Designing a minibinder against a DsbD N-terminal domain protein

The target is a thiol:disulfide interchange protein DsbD N-terminal domain-containing protein from Bacteroidota.

Target sequence: MNKLAILMITVLMMFCGYSKGQTSNGQVTWECILKRKSPDEGEISMKAKIPQGWHMYALGNSPQSPIKMNFKFQHDKSYELVGKVTQPTPLRKFEKVLGIPVTYFENDVEFSQRIKIKGKNGTIRGTIQFMQCSDEICIPPQDFGFALKIFSL

Starting binder: DEEEEEERDMRKVKILLEIAIKLSKQGVDVEEIKKIAKILADEVFKNPEKAKFYFFQLMKRFYRYLEEQ

Predicted starting complex, target first:
Amino acid sequence: MNKLAILMITVLMMFCGYSKGQTSNGQVTWECILKRKSPDEGEISMKAKIPQGWHMYALGNSPQSPIKMNFKFQHDKSYELVGKVTQPTPLRKFEKVLGIPVTYFENDVEFSQRIKIKGKNGTIRGTIQFMQCSDEICIPPQDFGFALKIFSL
Amino acid sequence: DEEEEEERDMRKVKILLEIAIKLSKQGVDVEEIKKIAKILADEVFKNPEKAKFYFFQLMKRFYRYLEEQ
């Protein structure tokens, strides 16, 4: 009787005290916004949230590798791209399977694209192709589409 | 359907992994196993992009197997 009560209390404490709340899907998620700097200048912020235990490959890995990471923007008269997508300094490792160094991110990462705004209204449409792996498995390359409205200032 | 195709493709990877493991247990060198696995993945998947991705997936699992031995 006393041993059963102690066991039940111990189990309750473990659930209440040690439940770490798990995000179950392990999926990279994106948040994209347009930051306006002036009536004719903007910056597209594309933030990835990378789950614990996963990494997402960076821009600039070998095009001969299976790694996919690219940004595509639909042409539209309301804006022009200025320069290339920028990223923070990525992590680097030697990928034994591929026999090459690869670059990647863990945790949150922000990519940026500068634009020139040419119209009063419009929609910026883009697609992010990306690839994520854990230590055991890679998910096939995925696409994330977004649309951001341009408003008059 | 996309999920069903990925499940079929992953079953193919599991079969190729079993072959790689069997070759390893027979004493075949890892670099030779890698060459064989590349040929098999190209034949099994046909599509060059799929073959590249699933060969990478296969060899990632095989190297993990080797590290655990």

All structures and effects on binding described here are computed predictions, not laboratory measurements.

1. The starting binder is the first template, the design a variant must beat. The substitution is lysine 60 to arginine, in helix 3. Lys60 hydrogen-bonds to the backbone of target Ser134 and lies against Asp135 and Cys138. With arginine in place, the binder is predicted to bind better. Arg60 keeps the hydrogen bond and Cys138 contact and trades Asp135 for Val97, perhaps through its longer reach. This variant becomes the template.

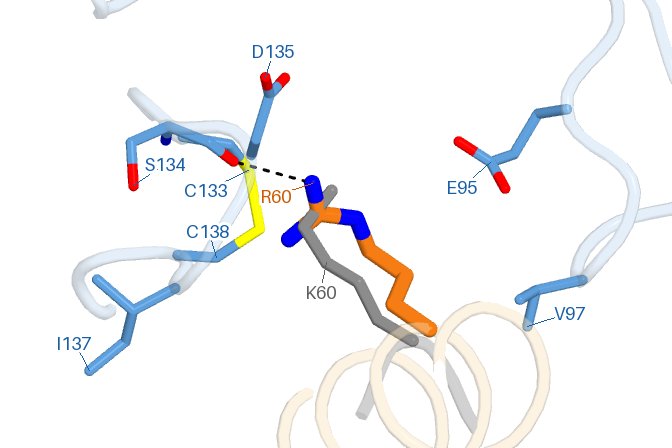
Lysine 60 to arginine near target Val97, Ser134 and Cys138, with the old side chain gray, the new one orange and target residues blue. Throughout, dashed lines are the polar contacts of just the one model drawn; some don't hold up in repeat predictions, and the text doesn't count them.

2. Arginine 64 to lysine changes a helix 3 residue that hydrogen-bonds to the backbone of target Asp135 and forms a salt bridge with Glu136. Predicted binding is about unchanged, and the template stays. Lys64 only grazes those residues, so both bonds seem dispensable, at least while the positive charge remains.

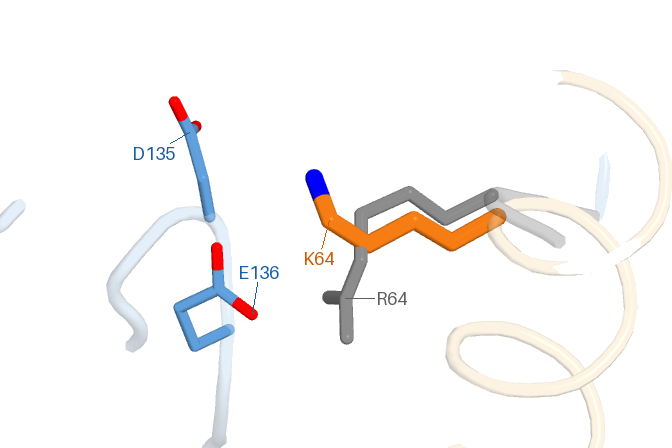
Arginine 64 to lysine, beside target Asp135 and Glu136.

3. Lysine 52 to tryptophan alters a helix 3 residue resting against target Ser65 and Pro66, near the like charge of Lys68. If this substitution is made, binding is expected to be poorer. Trp52 keeps both contacts, adds target Leu98 and hydrogen-bonds to the Gln64 backbone. These gains do not explain the result; the site may prefer a flexible, charged side chain.

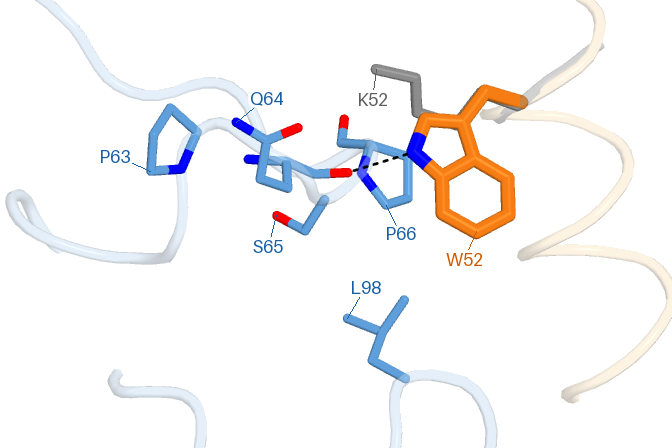
Lysine 52 to tryptophan, with target Gln64, Ser65, Pro66 and Leu98.

4. Methionine 59 to isoleucine comes with arginine 60 to isoleucine. Both original residues touch target Val97, and Arg60 also engages Ser134 and Cys138. The computed effect on binding is strongly unfavorable. No reliable placement on the target emerges. Isoleucine is short, branched and lacks a side-chain hydrogen-bond donor, which could matter at position 60, but the pair's effects cannot be separated.

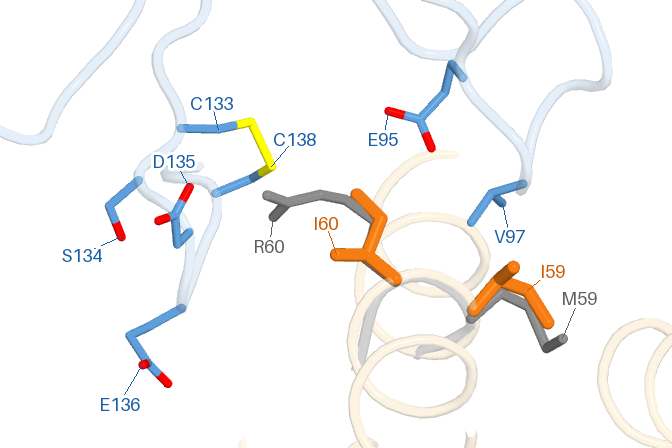
Methionine 59 to isoleucine and arginine 60 to isoleucine, overlaid on the template's pose near target Val97, Ser134 and Cys138.

5. Arginine 60 to glutamine changes only the residue spanning target Val97, Ser134 and Cys138. With glutamine in place, the binder is predicted to bind far worse. Its position on the target becomes uncertain. Glutamine can donate hydrogen bonds but is shorter and neutral, suggesting that length, positive charge or both matter here.

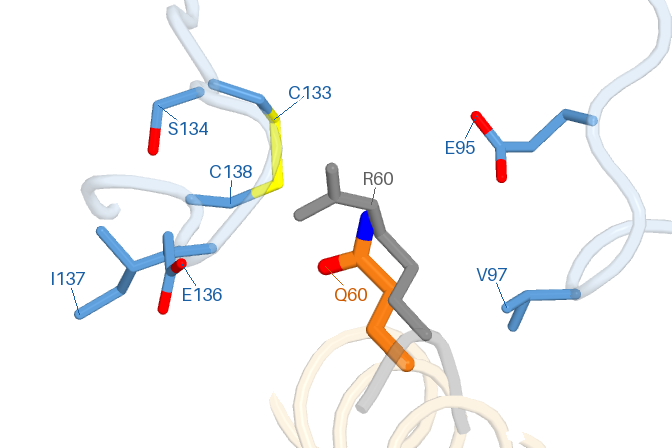
Arginine 60 to glutamine, with target Val97, Ser134 and Cys138.

6. Glutamate 49 to isoleucine joins tyrosine 54 to leucine, both in helix 3. Glu49 forms a salt bridge with target Lys68, while Tyr54 brushes Pro140. Modelled binding is much weaker than the template's. Neither new residue maintains a target contact, and binder Lys52 no longer lies near Lys68. The lost salt bridge is a plausible cause, though Tyr54 might also support the binder's fold.

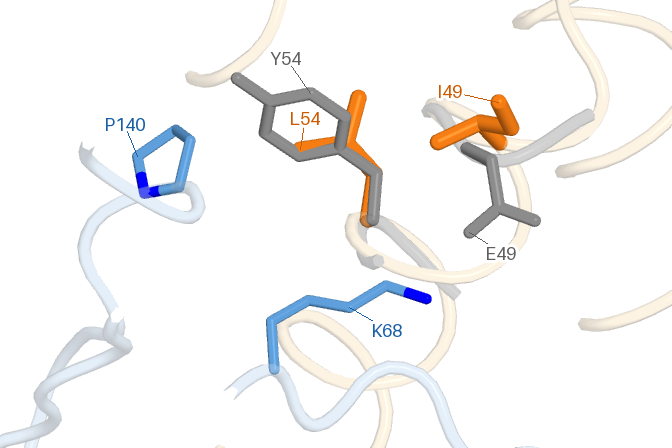
Glutamate 49 to isoleucine and tyrosine 54 to leucine, with target Lys68 and Pro140.

7. Tyrosine 63 to methionine replaces a helix 3 ring that lies against target Lys96 and Val97. With this substitution, binding is expected to be comparable, and the template stays. Met63 just reaches Val97, and binder Glu67 loses its salt bridge to target Lys96. This edge of the interface apparently tolerates looser contact.

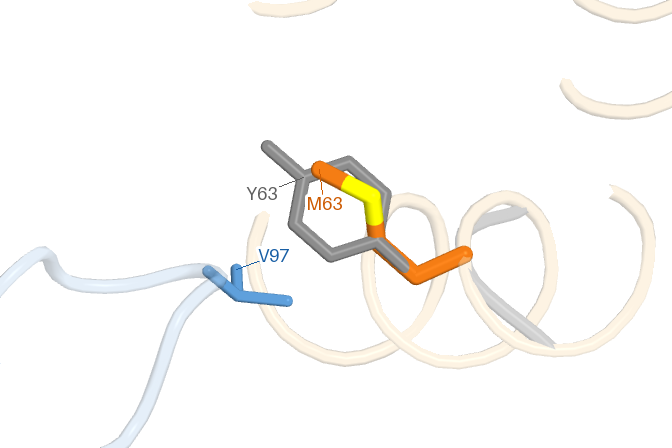
Tyrosine 63 to methionine beside target Val97, with the earlier binder overlaid on the new pose.

8. Glutamate 6 to phenylalanine, in helix 1, accompanies leucine 58 to valine, in helix 3. Glu6 grazes target Pro140, and Leu58 has no lasting target contact. The predicted effect on binding is favorable. Phe6 covers target Ile137, Ile139 and Pro140, while Val58 stays off the interface. Binder Arg61 gains a hydrogen bond to the target's Glu136 backbone, although the Arg60 contact with Val97 and the Glu67 salt bridge drop out. An aromatic ring probably suits this nonpolar patch better than a carboxylate, but neither substitution is tested alone. Both enter the template.

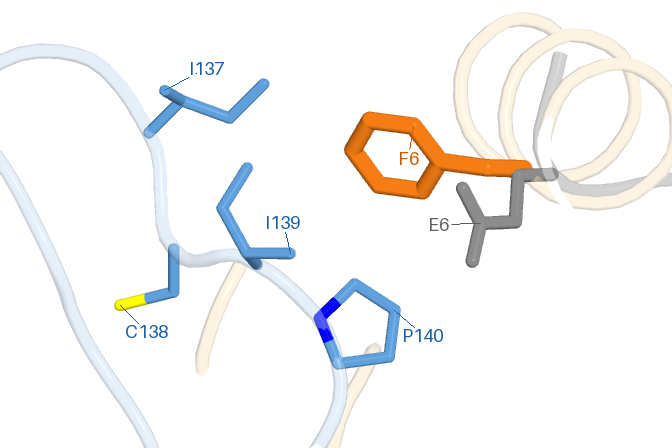
Glutamate 6 to phenylalanine, with target Ile137, Ile139 and Pro140.

9. Phenylalanine 53 to isoleucine changes a helix 3 residue nestled against target Met131, Cys138, Ile139, Pro140 and Pro141. With isoleucine in place, the binder is predicted to bind far worse. The model finds no dependable binding arrangement. Isoleucine is also hydrophobic, so the site probably needs phenylalanine's particular size and flat shape.

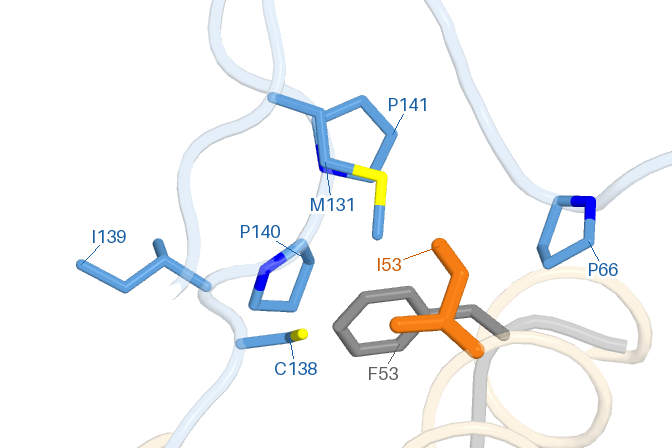
Phenylalanine 53 to isoleucine, with target Met131 and Cys138 through Pro141.

10. Lysine 52 to methionine alters a residue that now hydrogen-bonds to the backbone of target Gln64 and touches Ser65 and Pro66. Computed binding is weakened relative to the template. Met52 retains only Pro66, while binder Arg64 gains contact with target Asp135. Methionine and tryptophan differ in bulk but both lack charge, so lysine's charged tip may suit this polar loop.

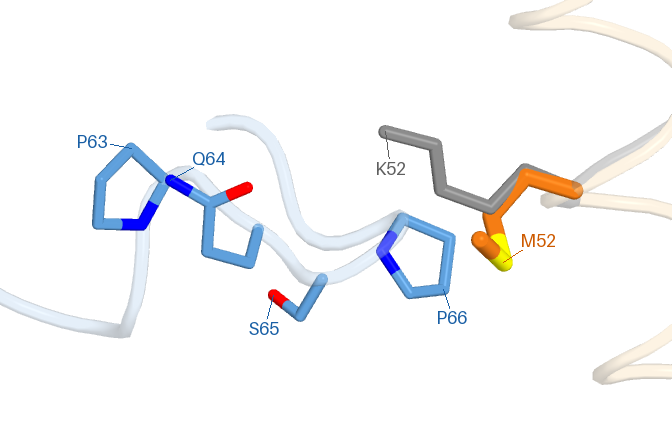
Lysine 52 to methionine, with target Gln64, Ser65 and Pro66.

11. Glutamine 57 to methionine is paired with tyrosine 63 to phenylalanine. Gln57, in helix 3, touches target Ile137 and Cys138 and hydrogen-bonds to the Cys138 backbone; Tyr63 meets Lys96 and Val97. If both are changed, binding is expected to be much poorer. Phe63 keeps tyrosine's contacts, but Met57 merely touches Cys138, and binder Phe6 loses Ile137. The Arg60 contact with Val97 and the Glu67 salt bridge return. Since position 63 tolerates methionine, the missing hydrogen bond at 57 is the likelier cause, though it is not isolated.

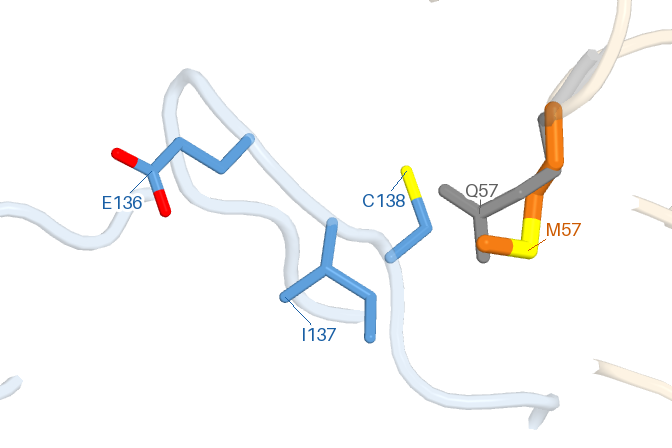
Glutamine 57 to methionine, with target Ile137 and Cys138.

12. Phenylalanine 56 to histidine comes with arginine 64 to tyrosine. Phe56, in helix 3, sits among target Pro66, Glu95, Val97, Leu98, Met131 and Cys138, and Arg64 hydrogen-bonds to the Asp135 backbone. The modelled effect on binding is strongly unfavorable. The complex cannot be predicted with confidence. A smaller, polar ring probably fits the largely nonpolar site at 56 poorly, although losing the charge at 64 may contribute.

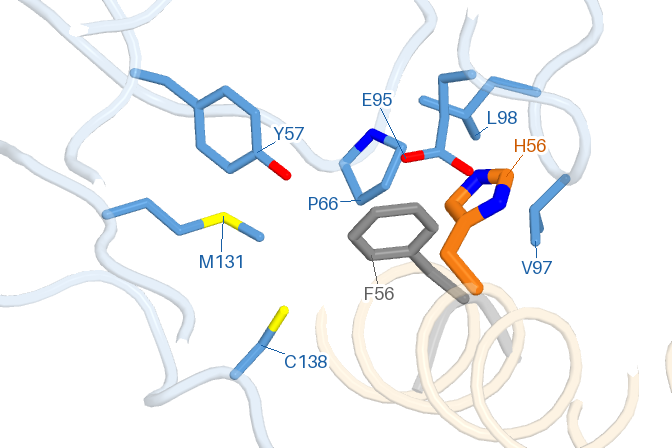
Phenylalanine 56 to histidine, overlaid on the template's pose among target Pro66, Val97, Leu98 and Met131.

13. Phenylalanine 53 to tyrosine joins glutamine 57 to tyrosine. Phe53 contacts target Met131 and Cys138 through Pro141, while Gln57 touches Ile137 and bonds to the Cys138 backbone. With both tyrosines in place, the binder is predicted to bind far worse. It has no well-defined position on the target. A hydroxyl may crowd the nonpolar site at 53, or a ring at 57 may disrupt the hydrogen bond; either could suffice.

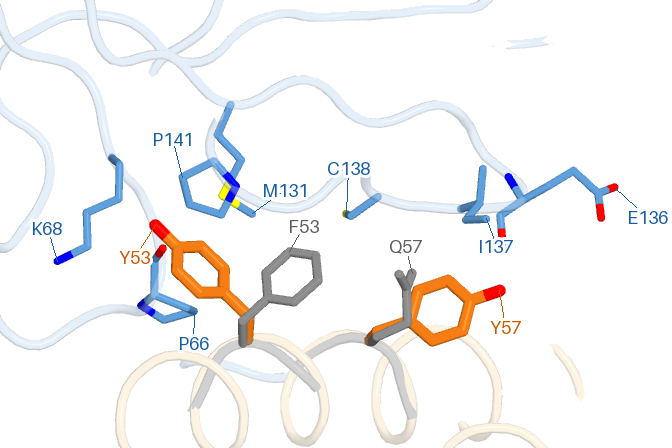
Phenylalanine 53 to tyrosine and glutamine 57 to tyrosine, overlaid on the template's pose near target Met131, Ile137, Cys138 and Pro141.

14. Arginine 60 to valine replaces the residue that bonds to the backbone of target Ser134 and touches Cys138. Predicted binding is greatly weakened relative to the template. No trustworthy complex results. Like isoleucine and glutamine, valine is shorter and uncharged, supporting the inference that this site needs a long, basic side chain.

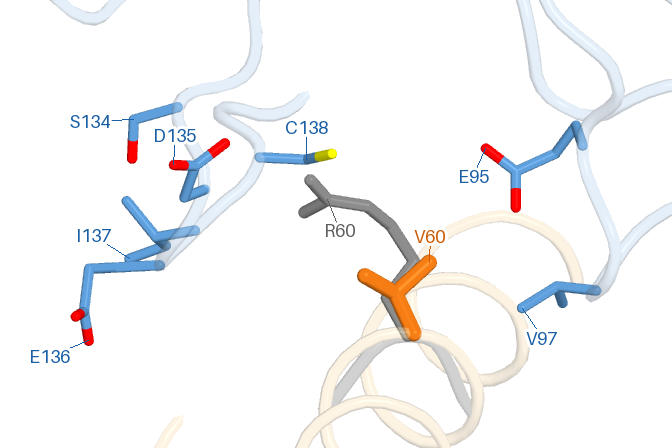
Arginine 60 to valine, overlaid on the template's pose near target Ser134 and Cys138.

15. Aspartate 9 to asparagine changes a helix 1 residue with no persistent target contact. If this substitution is made, binding is expected to be better. Asn9 also stays off the target, while binder Glu67 regains its salt bridge with target Lys96. Local contacts do not explain the gain; removing a charge from the acidic start of helix 1 might steady the binder. This variant becomes the template.

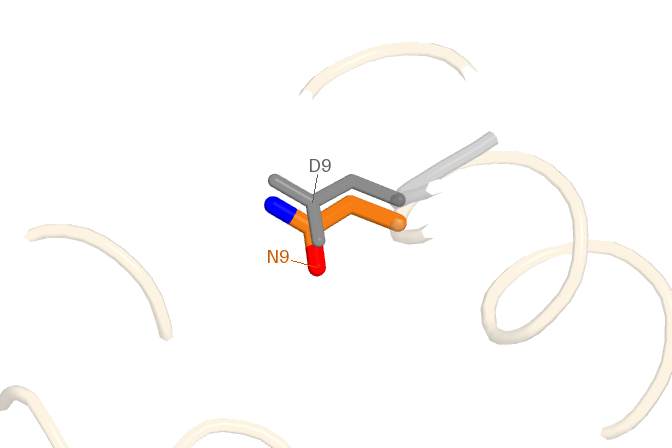
Aspartate 9 to asparagine, with no target residue close enough to be drawn.

16. Methionine 10 to lysine alters a helix 1 residue resting on target Ile137. The computed effect on binding is unfavorable. Lys10 makes no lasting target contact, binder Phe6 loses Ile137, and binder Arg61 loses its bond to the Glu136 backbone. A charge beside this nonpolar patch probably loosens the neighboring contacts too.

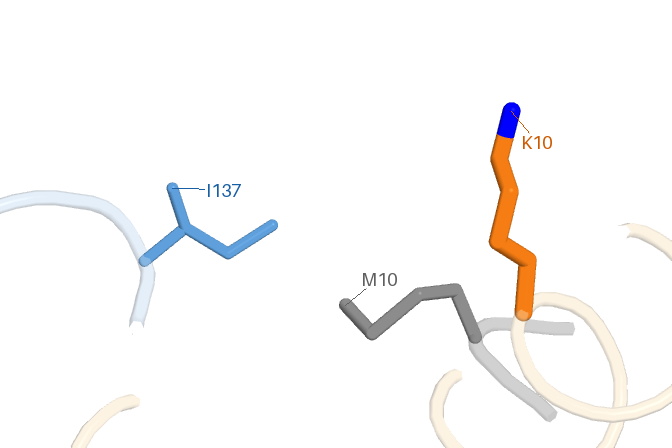
Methionine 10 to lysine, beside target Ile137.

The best design is variant 15, carrying glutamate 6 to phenylalanine, aspartate 9 to asparagine, leucine 58 to valine and lysine 60 to arginine. It is predicted to bind far better than the starting binder, with a confidently modelled interface.

Final binder: DEEEEFERNMRKVKILLEIAIKLSKQGVDVEEIKKIAKILADEVFKNPEKAKFYFFQVMRRFYRYLEEQ

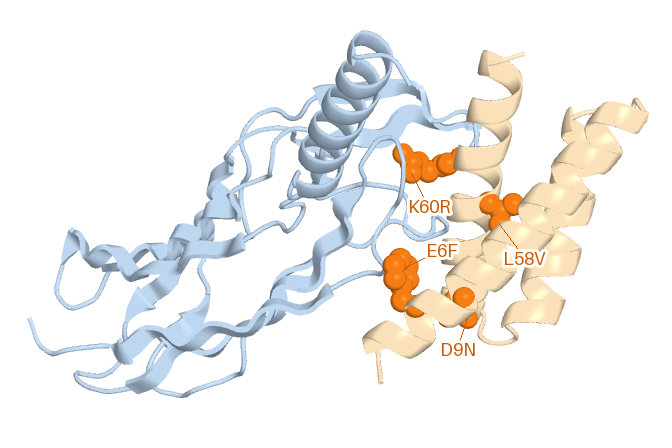
The whole final complex, with the target pale blue, the binder pale orange and side chains that differ from the start as orange spheres.

Against this target, the predictions favor a nonpolar center flanked by hydrogen bonds to the target backbone. Binder Phe53 and Phe56 form that center over target Met131 and Cys138, with Phe6 and Met10 extending the cover to Ile137. Position 60 calls for a long, basic side chain reaching Ser134, preferably arginine, and position 52 prefers lysine. The models also support keeping Gln57 for the Cys138 backbone and Glu49 opposite Lys68, although these, like Phe56 and Phe6, are judged only through paired substitutions. Neutral asparagine is favored over aspartate at 9, while 63 accepts methionine and 64 accepts lysine.

The predictions argue against shorter, neutral residues at 60, hydrophobic replacements at 52, a positive charge at 10, and smaller or more polar substitutes for the central phenylalanines.